Residue replacements in an antibody Fv against a Cu2+-exporting ATPase

The target was a heavy metal translocating P-type ATPase (Cu2+-exporting ATPase) from unclassified Chloroflexota.

Target sequence, possibly a single domain: MTRPITFIDLGVGGMTCDDCVVHVTEALESVPGVERATVDLESRSAVVEASPDVPAAALAAAVRATGQYNAFERRRRPASDG

Starting Fv, with heavy (H:) and light (L:) chains each numbered sequentially: VH: EVQLVESGGGLVQPGGSLRLSCAASGFTISDYFMSWVRQAPGKGLEWVSLIFLDGYTNYADSVKGRFIISRDNSKNTLYLQMNSLRAEDTAVYYCARTTDNGEDPVWGQGTTVTVSS VL: DIQLTQSPSFLSASVGDRVTITCRASQGIGKFLAWYQQKPGKAPKLLIYGASKLQSGVPSRFSGSGSGTEFKLTISSLQPEDFATYYCQQTDIWYTITFGQGTRLEIK

Computed backbone of the complex, before any changes:
Amino acid sequence: MTRPITFIDLGVGGMTCDDCVVHVTEALESVPGVERATVDLESRSAVVEASPDVPAAALAAAVRATGQYNAFERRRRPASDG
Amino acid sequence: EVQLVESGGGLVQPGGSLRLSCAASGFTISDYFMSWVRQAPGKGLEWVSLIFLDGYTNYADSVKGRFIISRDNSKNTLYLQMNSLRAEDTAVYYCARTTDNGEDPVWGQGTTVTVSS
Amino acid sequence: DIQLTQSPSFLSASVGDRVTITCRASQGIGKFLAWYQQKPGKAPKLLIYGASKLQSGVPSRFSGSGSGTEFKLTISSLQPEDFATYYCQQTDIWYTITFGQGTRLEIK
């Protein structure tokens, strides 16, 4: 039995190149409970698929811990399992 | 009416401290990114500090470790605590509301800080 | 770390002229660039955001273009009220925000 997945929309700052996307993706995916992070350089944004109990602060902290990037949560969108 | 009003500027000696205030009306400051931008006499604009919606703060390298941005949401007021002031901190200080794409900023009219012996 | 260099730093022009101001970034910034107008004793006023998007209430004679490292502000037919100082600003506010050094536009 799998837990429901929440879609979490983030703003991401400091990305200037494609390598930045890889670094932010790796940081977000390191957070326990994250299934996948999709990071977009042009819009300076990310969509994180994660269990509902992942704190907003954990995602932002993981990005900030890189020392090169920043993030904040815009919204969460619960997704059905179907 | 959306408005930002800065206060607290004045004359201070090098090494001194000063606290700037920015009173907001017509909107809730915790819904926006809030920033301080300064302009030295006859010079261009220089970003100083930013506070995020979630309270995260960021600073220009020239002020990092000396200035502290903060807000009091119950008073709808933004602050800039300026410590260890230097002559190069002399400027008009603007309070600004911003968004993550730079759209629809709101600026105050500024308050003047003079750091001189 | 991102430096913005405007050219020219000073421009003398006549009412009715077409004016172009250039902003160059030290590294690529996508379309995260804004243009501000500032008159003496006044706070800056946003003209353009997202490199090319006209702010609400700004006259259509102002336009912006560019991406990456080179950006331009164009005033198609200069009006008396357009004599001011113009700044470009890198608008990725999450990490580092910078302004260009400014371009002062004066009447000829």

All structures, and every gain, loss or tie described here, were computed rather than measured.

Trial 1. The combination of H:T98D, L:D92F and L:W94T was likely a setback relative to the starting design, the initial baseline. L:D92 had formed a salt bridge with target R44 and a hydrogen bond to the backbone of target G14. L:W94 had rested against target V12, G13, N70 and F72, while H:T98 had no consistent contact. The variant could not be placed reliably on the target. Phenylalanine cannot supply either polar interaction of L:D92, which may have mattered, but no replacement was isolated.

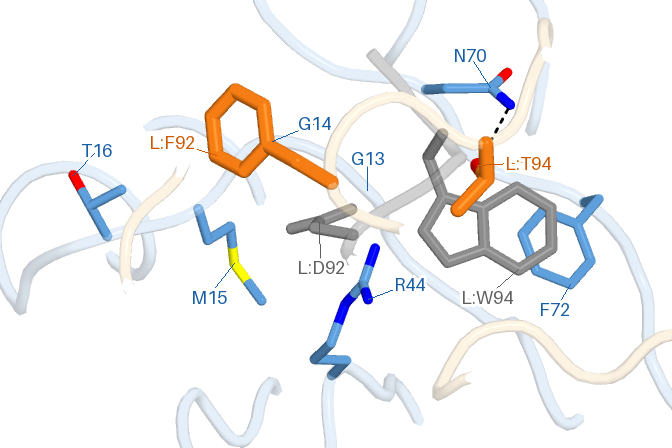
L:W94T and L:D92F near target G13, G14, R44, N70 and F72, with old side chains in gray, new ones in orange and target residues in blue. Only one of the repeated predictions is pictured each time, with dashes for its possible hydrogen bonds; the text counts only contacts that most of the models share.

Trial 2. With H:Y56T, H:D100E and L:W94S, affinity was predicted to decrease sharply. Besides the tryptophan's contacts, the replacements affected H:Y56, which had lain against target R64 and N70, and H:D100, which had touched target F72 and paired with target R74. No dependable binding mode emerged. Threonine lacks tyrosine's broad ring, and glutamate holds the same charge as aspartate farther out, so lost packing and altered salt-bridge geometry were both possible causes.

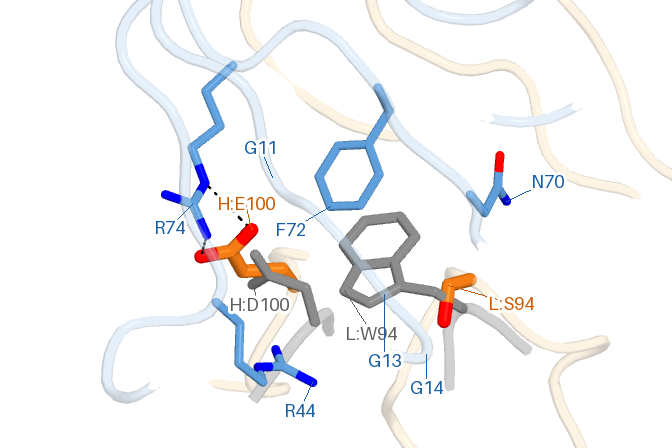
L:W94S and H:D100E with target G13, N70, F72 and R74.

Trial 3. Against the baseline, the L:I93P variant roughly tied on predicted affinity. L:I93 had made no lasting contact, whereas proline met target F72 in a shifted pose. H:F52 moved from target N70 to F72, H:L53 reached target E73, and H:D100 added packing against target R74, but H:Y56 lost target N70. These exchanges may have cancelled out, and the replacement was not kept.

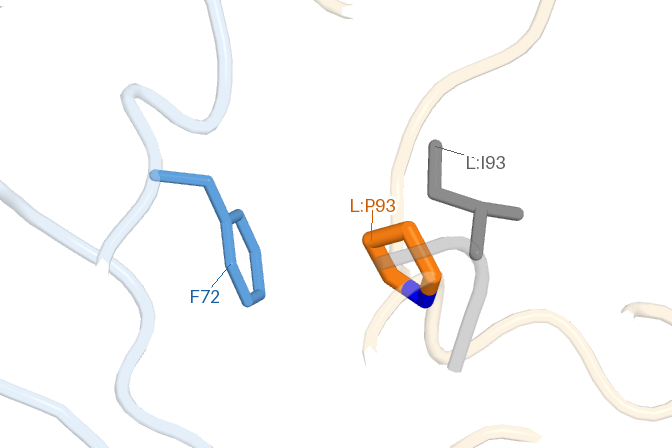
L:I93P beside target F72, with the old binder overlaid on the new pose.

Trial 4. L:Y95L was likely a step backward. The tyrosine had only grazed target G14, yet the leucine variant had no well-defined position on the target. So faint a contact did not explain the loss.

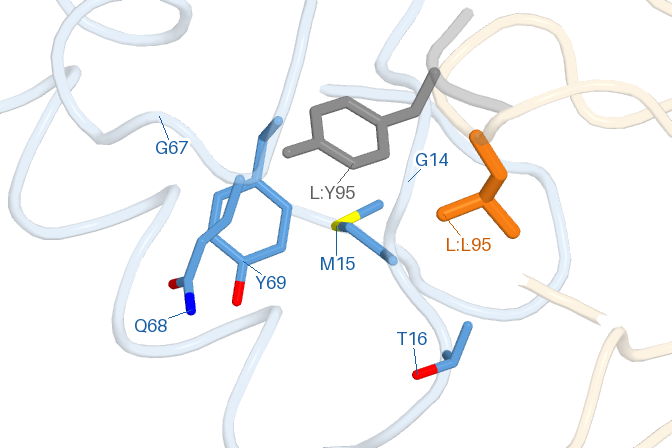
L:Y95L overlaid on the earlier design's pose, near target G14, M15, Q68 and Y69.

Trial 5. With L:W94S alone, affinity was expected to stay about level. Of the tryptophan's contacts with target V12, G13, N70 and F72, serine retained only F72. The pose shifted: H:F52 and H:Y56 left target N70, H:F52 found target F72, and L:G28 gained a backbone hydrogen bond to target R44. The large indole ring thus seemed dispensable, perhaps because other contacts compensated. The baseline was unchanged.

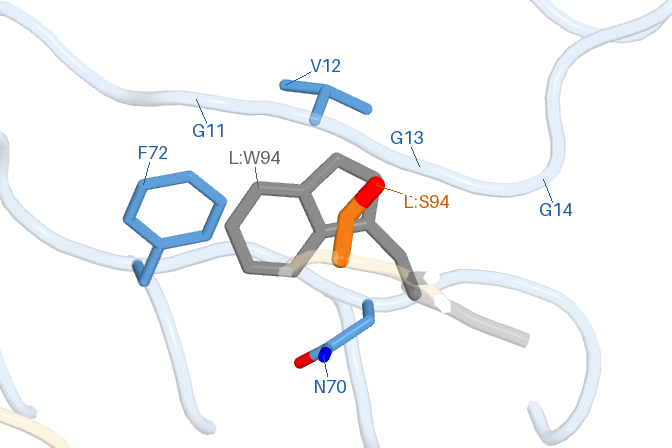
L:W94S with target V12, G13, N70 and F72.

Trial 6. The L:Y95T variant drew about even with the baseline on computed affinity and was not adopted. Threonine brushed target G14 just as tyrosine had. An aromatic ring was apparently unnecessary here, though the contacts did not show why threonine was tolerated when leucine had not been.

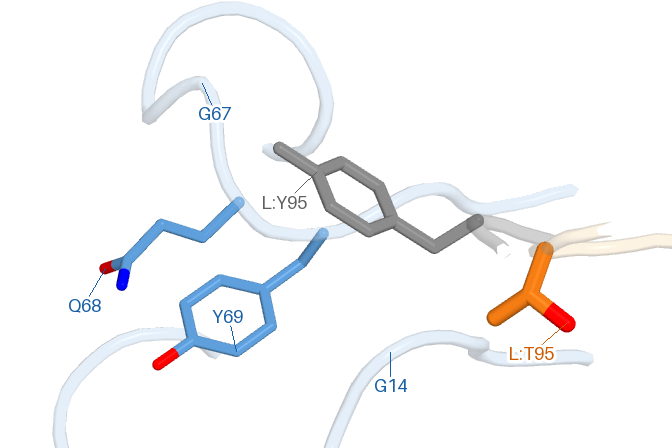
L:Y95T near target G14, G67, Q68 and Y69.

Trial 7. Together, H:F33L, H:Y56Q and L:G28F were likely a major setback. H:F33 had leaned on target F72 and H:Y56 on target R64 and N70, while L:G28 had no regular partner. The variant's placement was uncertain. Removing two contacting rings plausibly cost flat packing surface, although added bulk at a former glycine could also have contributed.

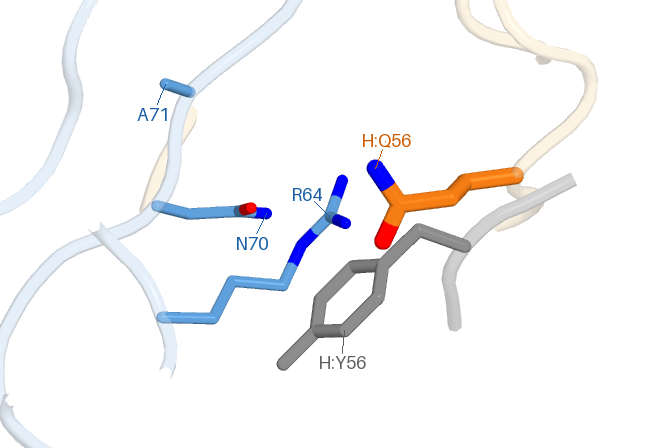
H:Y56Q with target R64, N70 and A71.

Trial 8. With L:F32Y, L:W94I and L:Y95L, affinity was predicted to increase. L:I94 kept the tryptophan's partners and added target G11 and A71. L:F32 had lain against target R44, but in the shifted pose L:Y32 only skimmed target R74, and L:L95 took up the packing against R44. L:D92 switched its salt bridge from target R44 to R74, L:G28 gained a backbone hydrogen bond to target R44, and H:F52 traded target N70 for F72. Leucine can pack along the aliphatic part of an arginine, but L:Y95L alone had fared worse, so any benefit from it probably depended on its neighbors. All three replacements entered the baseline, with the credit undivided.

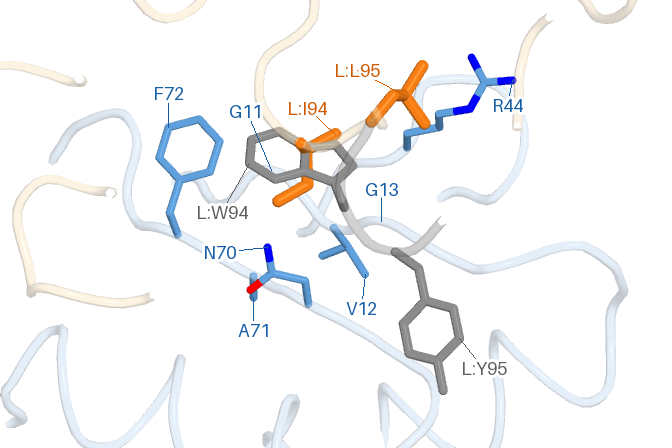
L:W94I and L:Y95L with target G11, V12, G13, R44, N70, A71 and F72.

Trial 9. Against the new baseline, the variant with H:Y56T, L:T91D and L:I93F lost heavily on predicted affinity. H:Y56 had covered target R64 and N70, L:I93 had come to rest on target F72, and L:T91 had no persistent contact. No credible complex was obtained. As in trials 2 and 7, a large drop accompanied removal of H:Y56, but the new charge and bulk in the light chain could not be excluded as causes.

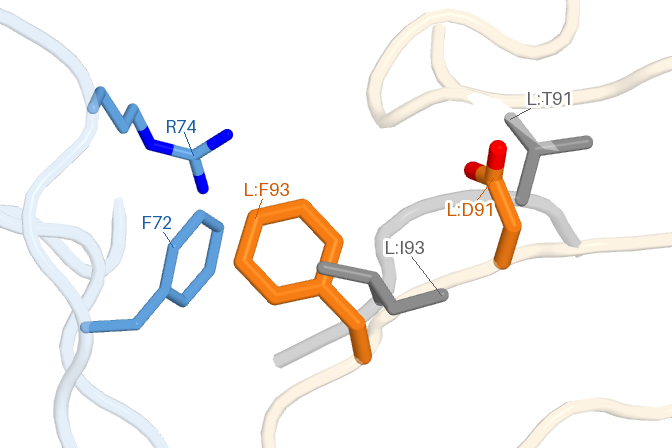
L:I93F and L:T91D overlaid on the earlier design's pose, with target F72 and R74.

Trial 10. The set of H:D100L, L:Y32R and L:L95F was likely a severe setback. H:D100 had touched target F72 and formed a salt bridge with target R74, L:Y32 had lightly met that same arginine, and L:L95 had sat against target R44. The new contacts could not be assigned reliably. Removing an acid and adding a positive charge near target R74 may have turned attraction into repulsion, though the phenylalanine's share remained unknown.

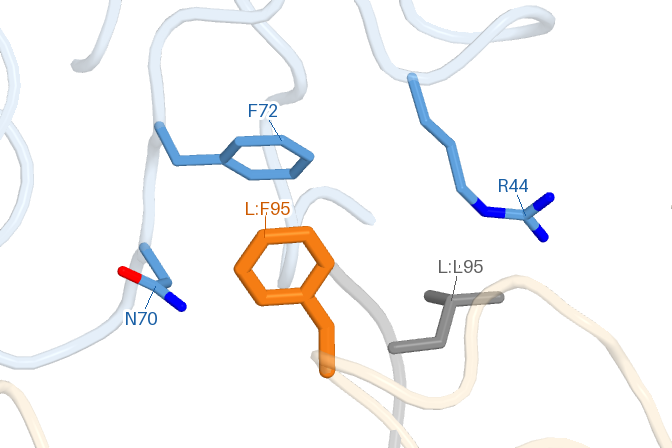
L:L95F overlaid on the earlier design's pose, with target R44, N70 and F72.

Trial 11. With L:I94N, affinity was expected to fall. Asparagine stayed against target G13, N70 and F72 and hydrogen-bonded to N70, but gave up the isoleucine's contacts with target G11, V12 and A71. As the pose moved, L:Y32 reached target R44, while H:Y56 lost target N70, L:G28 its hydrogen bond to target R44, and L:D92 its salt bridge with target R74. The new hydrogen bond perhaps failed to repay these losses and the cost of taking an amide out of water.

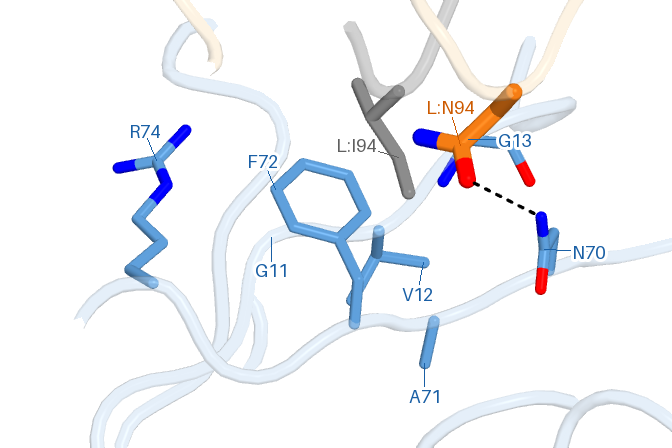
L:I94N with target G11, V12, G13, N70, A71 and F72.

Trial 12. The H:Y56N variant fell far behind the baseline on modelled affinity. Where tyrosine had packed against target R64 and N70, asparagine left the binder without a trustworthy pose. This single replacement isolated the position's importance. A tyrosine ring can lie along an arginine and interact favorably with its charge, which a short amide probably could not reproduce.

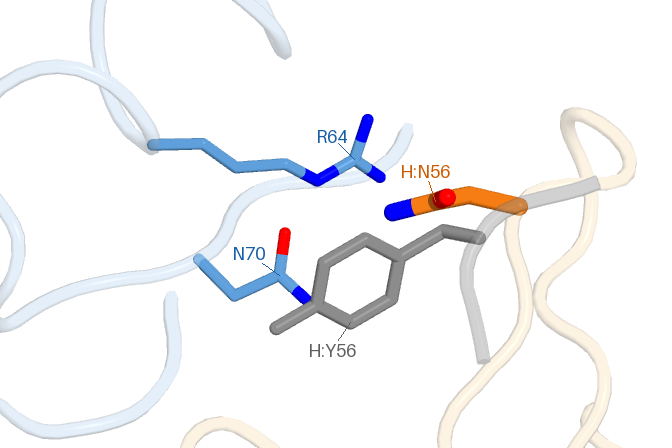
H:Y56N beside target R64 and N70.

Trial 13. H:Y56S was likely another large setback. The complex was again poorly defined, so no substitute for the tyrosine's contacts with target R64 and N70 could be identified. Serine offers a hydroxyl but no ring, suggesting that this site needed tyrosine's reach and flat surface.

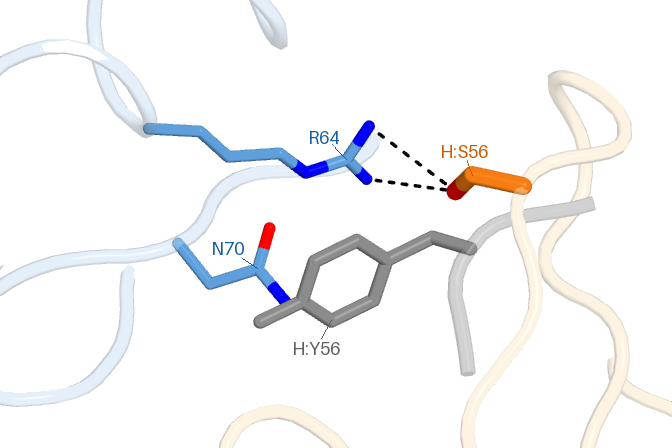
H:Y56S beside target R64 and N70.

Trial 14. With L:I94G, affinity was predicted to rise. The isoleucine's broad packing gave way to glancing contacts with target G13, N70 and F72. L:Y32 gained packing against target R44 and a hydrogen bond to the backbone of target S43, and H:D100 moved its packing from target F72 to R74. H:Y56 lost target N70, and L:D92 lost its salt bridge with target R74. The glycine's own contacts did not explain the gain; its small size and backbone freedom may have let the loop settle more comfortably. L:I94G joined the baseline.

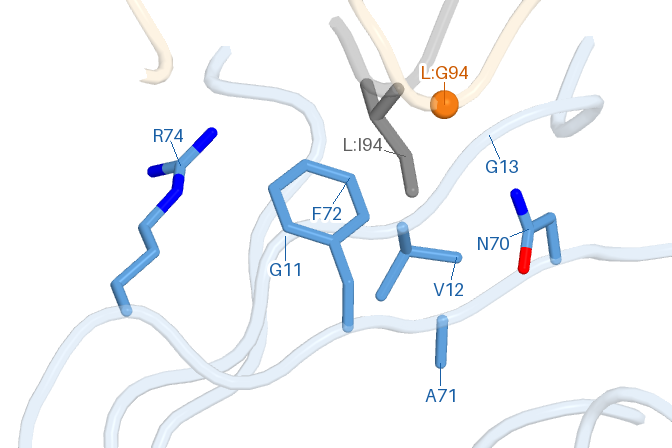
L:I94G with target V12, G13, N70, F72 and R74.

Trial 15. Against the baseline, the L:I93P variant won on predicted affinity by a wide margin and was kept. Proline lay against target F72 as isoleucine had, and the contact changes came elsewhere. Target R76 gained a backbone hydrogen bond with H:S30 and a salt bridge with H:D31, and H:F33 reached target R74, while L:Y32 released target S43 and R44. The same replacement had been neutral in trial 3, so its value depended on the intervening changes. A rigid proline next to L:G94 may have favored a turn that brought the heavy chain toward target R76.

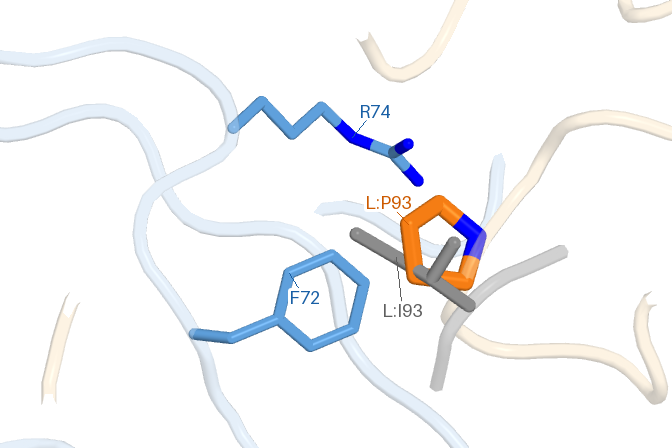
L:I93P with target F72 and R74.

The best design carried L:F32Y, L:I93P, L:W94G and L:Y95L with an unchanged heavy chain, and was predicted to bind far better than the start.

Final sequence: VH: EVQLVESGGGLVQPGGSLRLSCAASGFTISDYFMSWVRQAPGKGLEWVSLIFLDGYTNYADSVKGRFIISRDNSKNTLYLQMNSLRAEDTAVYYCARTTDNGEDPVWGQGTTVTVSS VL: DIQLTQSPSFLSASVGDRVTITCRASQGIGKYLAWYQQKPGKAPKLLIYGASKLQSGVPSRFSGSGSGTEFKLTISSLQPEDFATYYCQQTDPGLTITFGQGTRLEIK

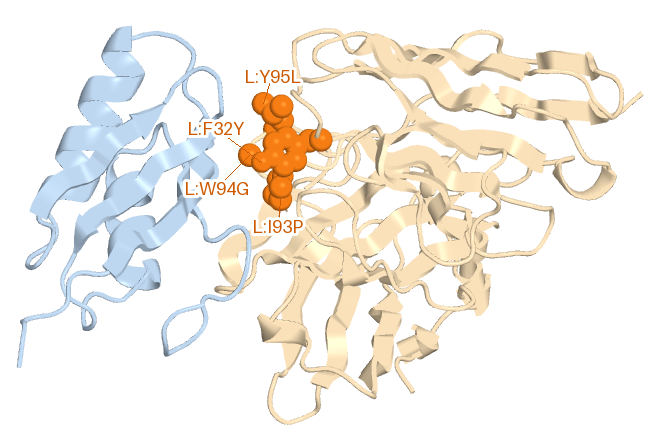
The whole final complex, with the target in pale blue, the binder in pale orange and side chains that differ from the start as orange spheres.

The predictions favored a binder that surrounded target F72 with rings and met the nearby arginines with acids and packing surfaces. In the confidently modelled final complex, H:F33, H:F52 and L:P93 gathered around target F72, while H:Y56 lay against target R64 and N70. Salt bridges joined H:D54 to target R64, H:D31 to target R76, H:D100 to target R74 and R75, H:E103 to target R75, and L:D92 to target R44 and R74. Further packing came from L:Y32 on target R74, L:L95 on target R44, and H:L53 on target R75 and R76.

The best-isolated predicted preferences were tyrosine at H:56, glycine over isoleucine over asparagine at L:94, and proline at L:93 once the other light-chain replacements were present. The predictions argued against small polar residues at H:56 and against L:Y95L on its own. They also disfavored removing H:F33, replacing L:D92 or H:D100 with hydrophobic residues, and adding positive charge near target R74, though those changes were tested only in combinations.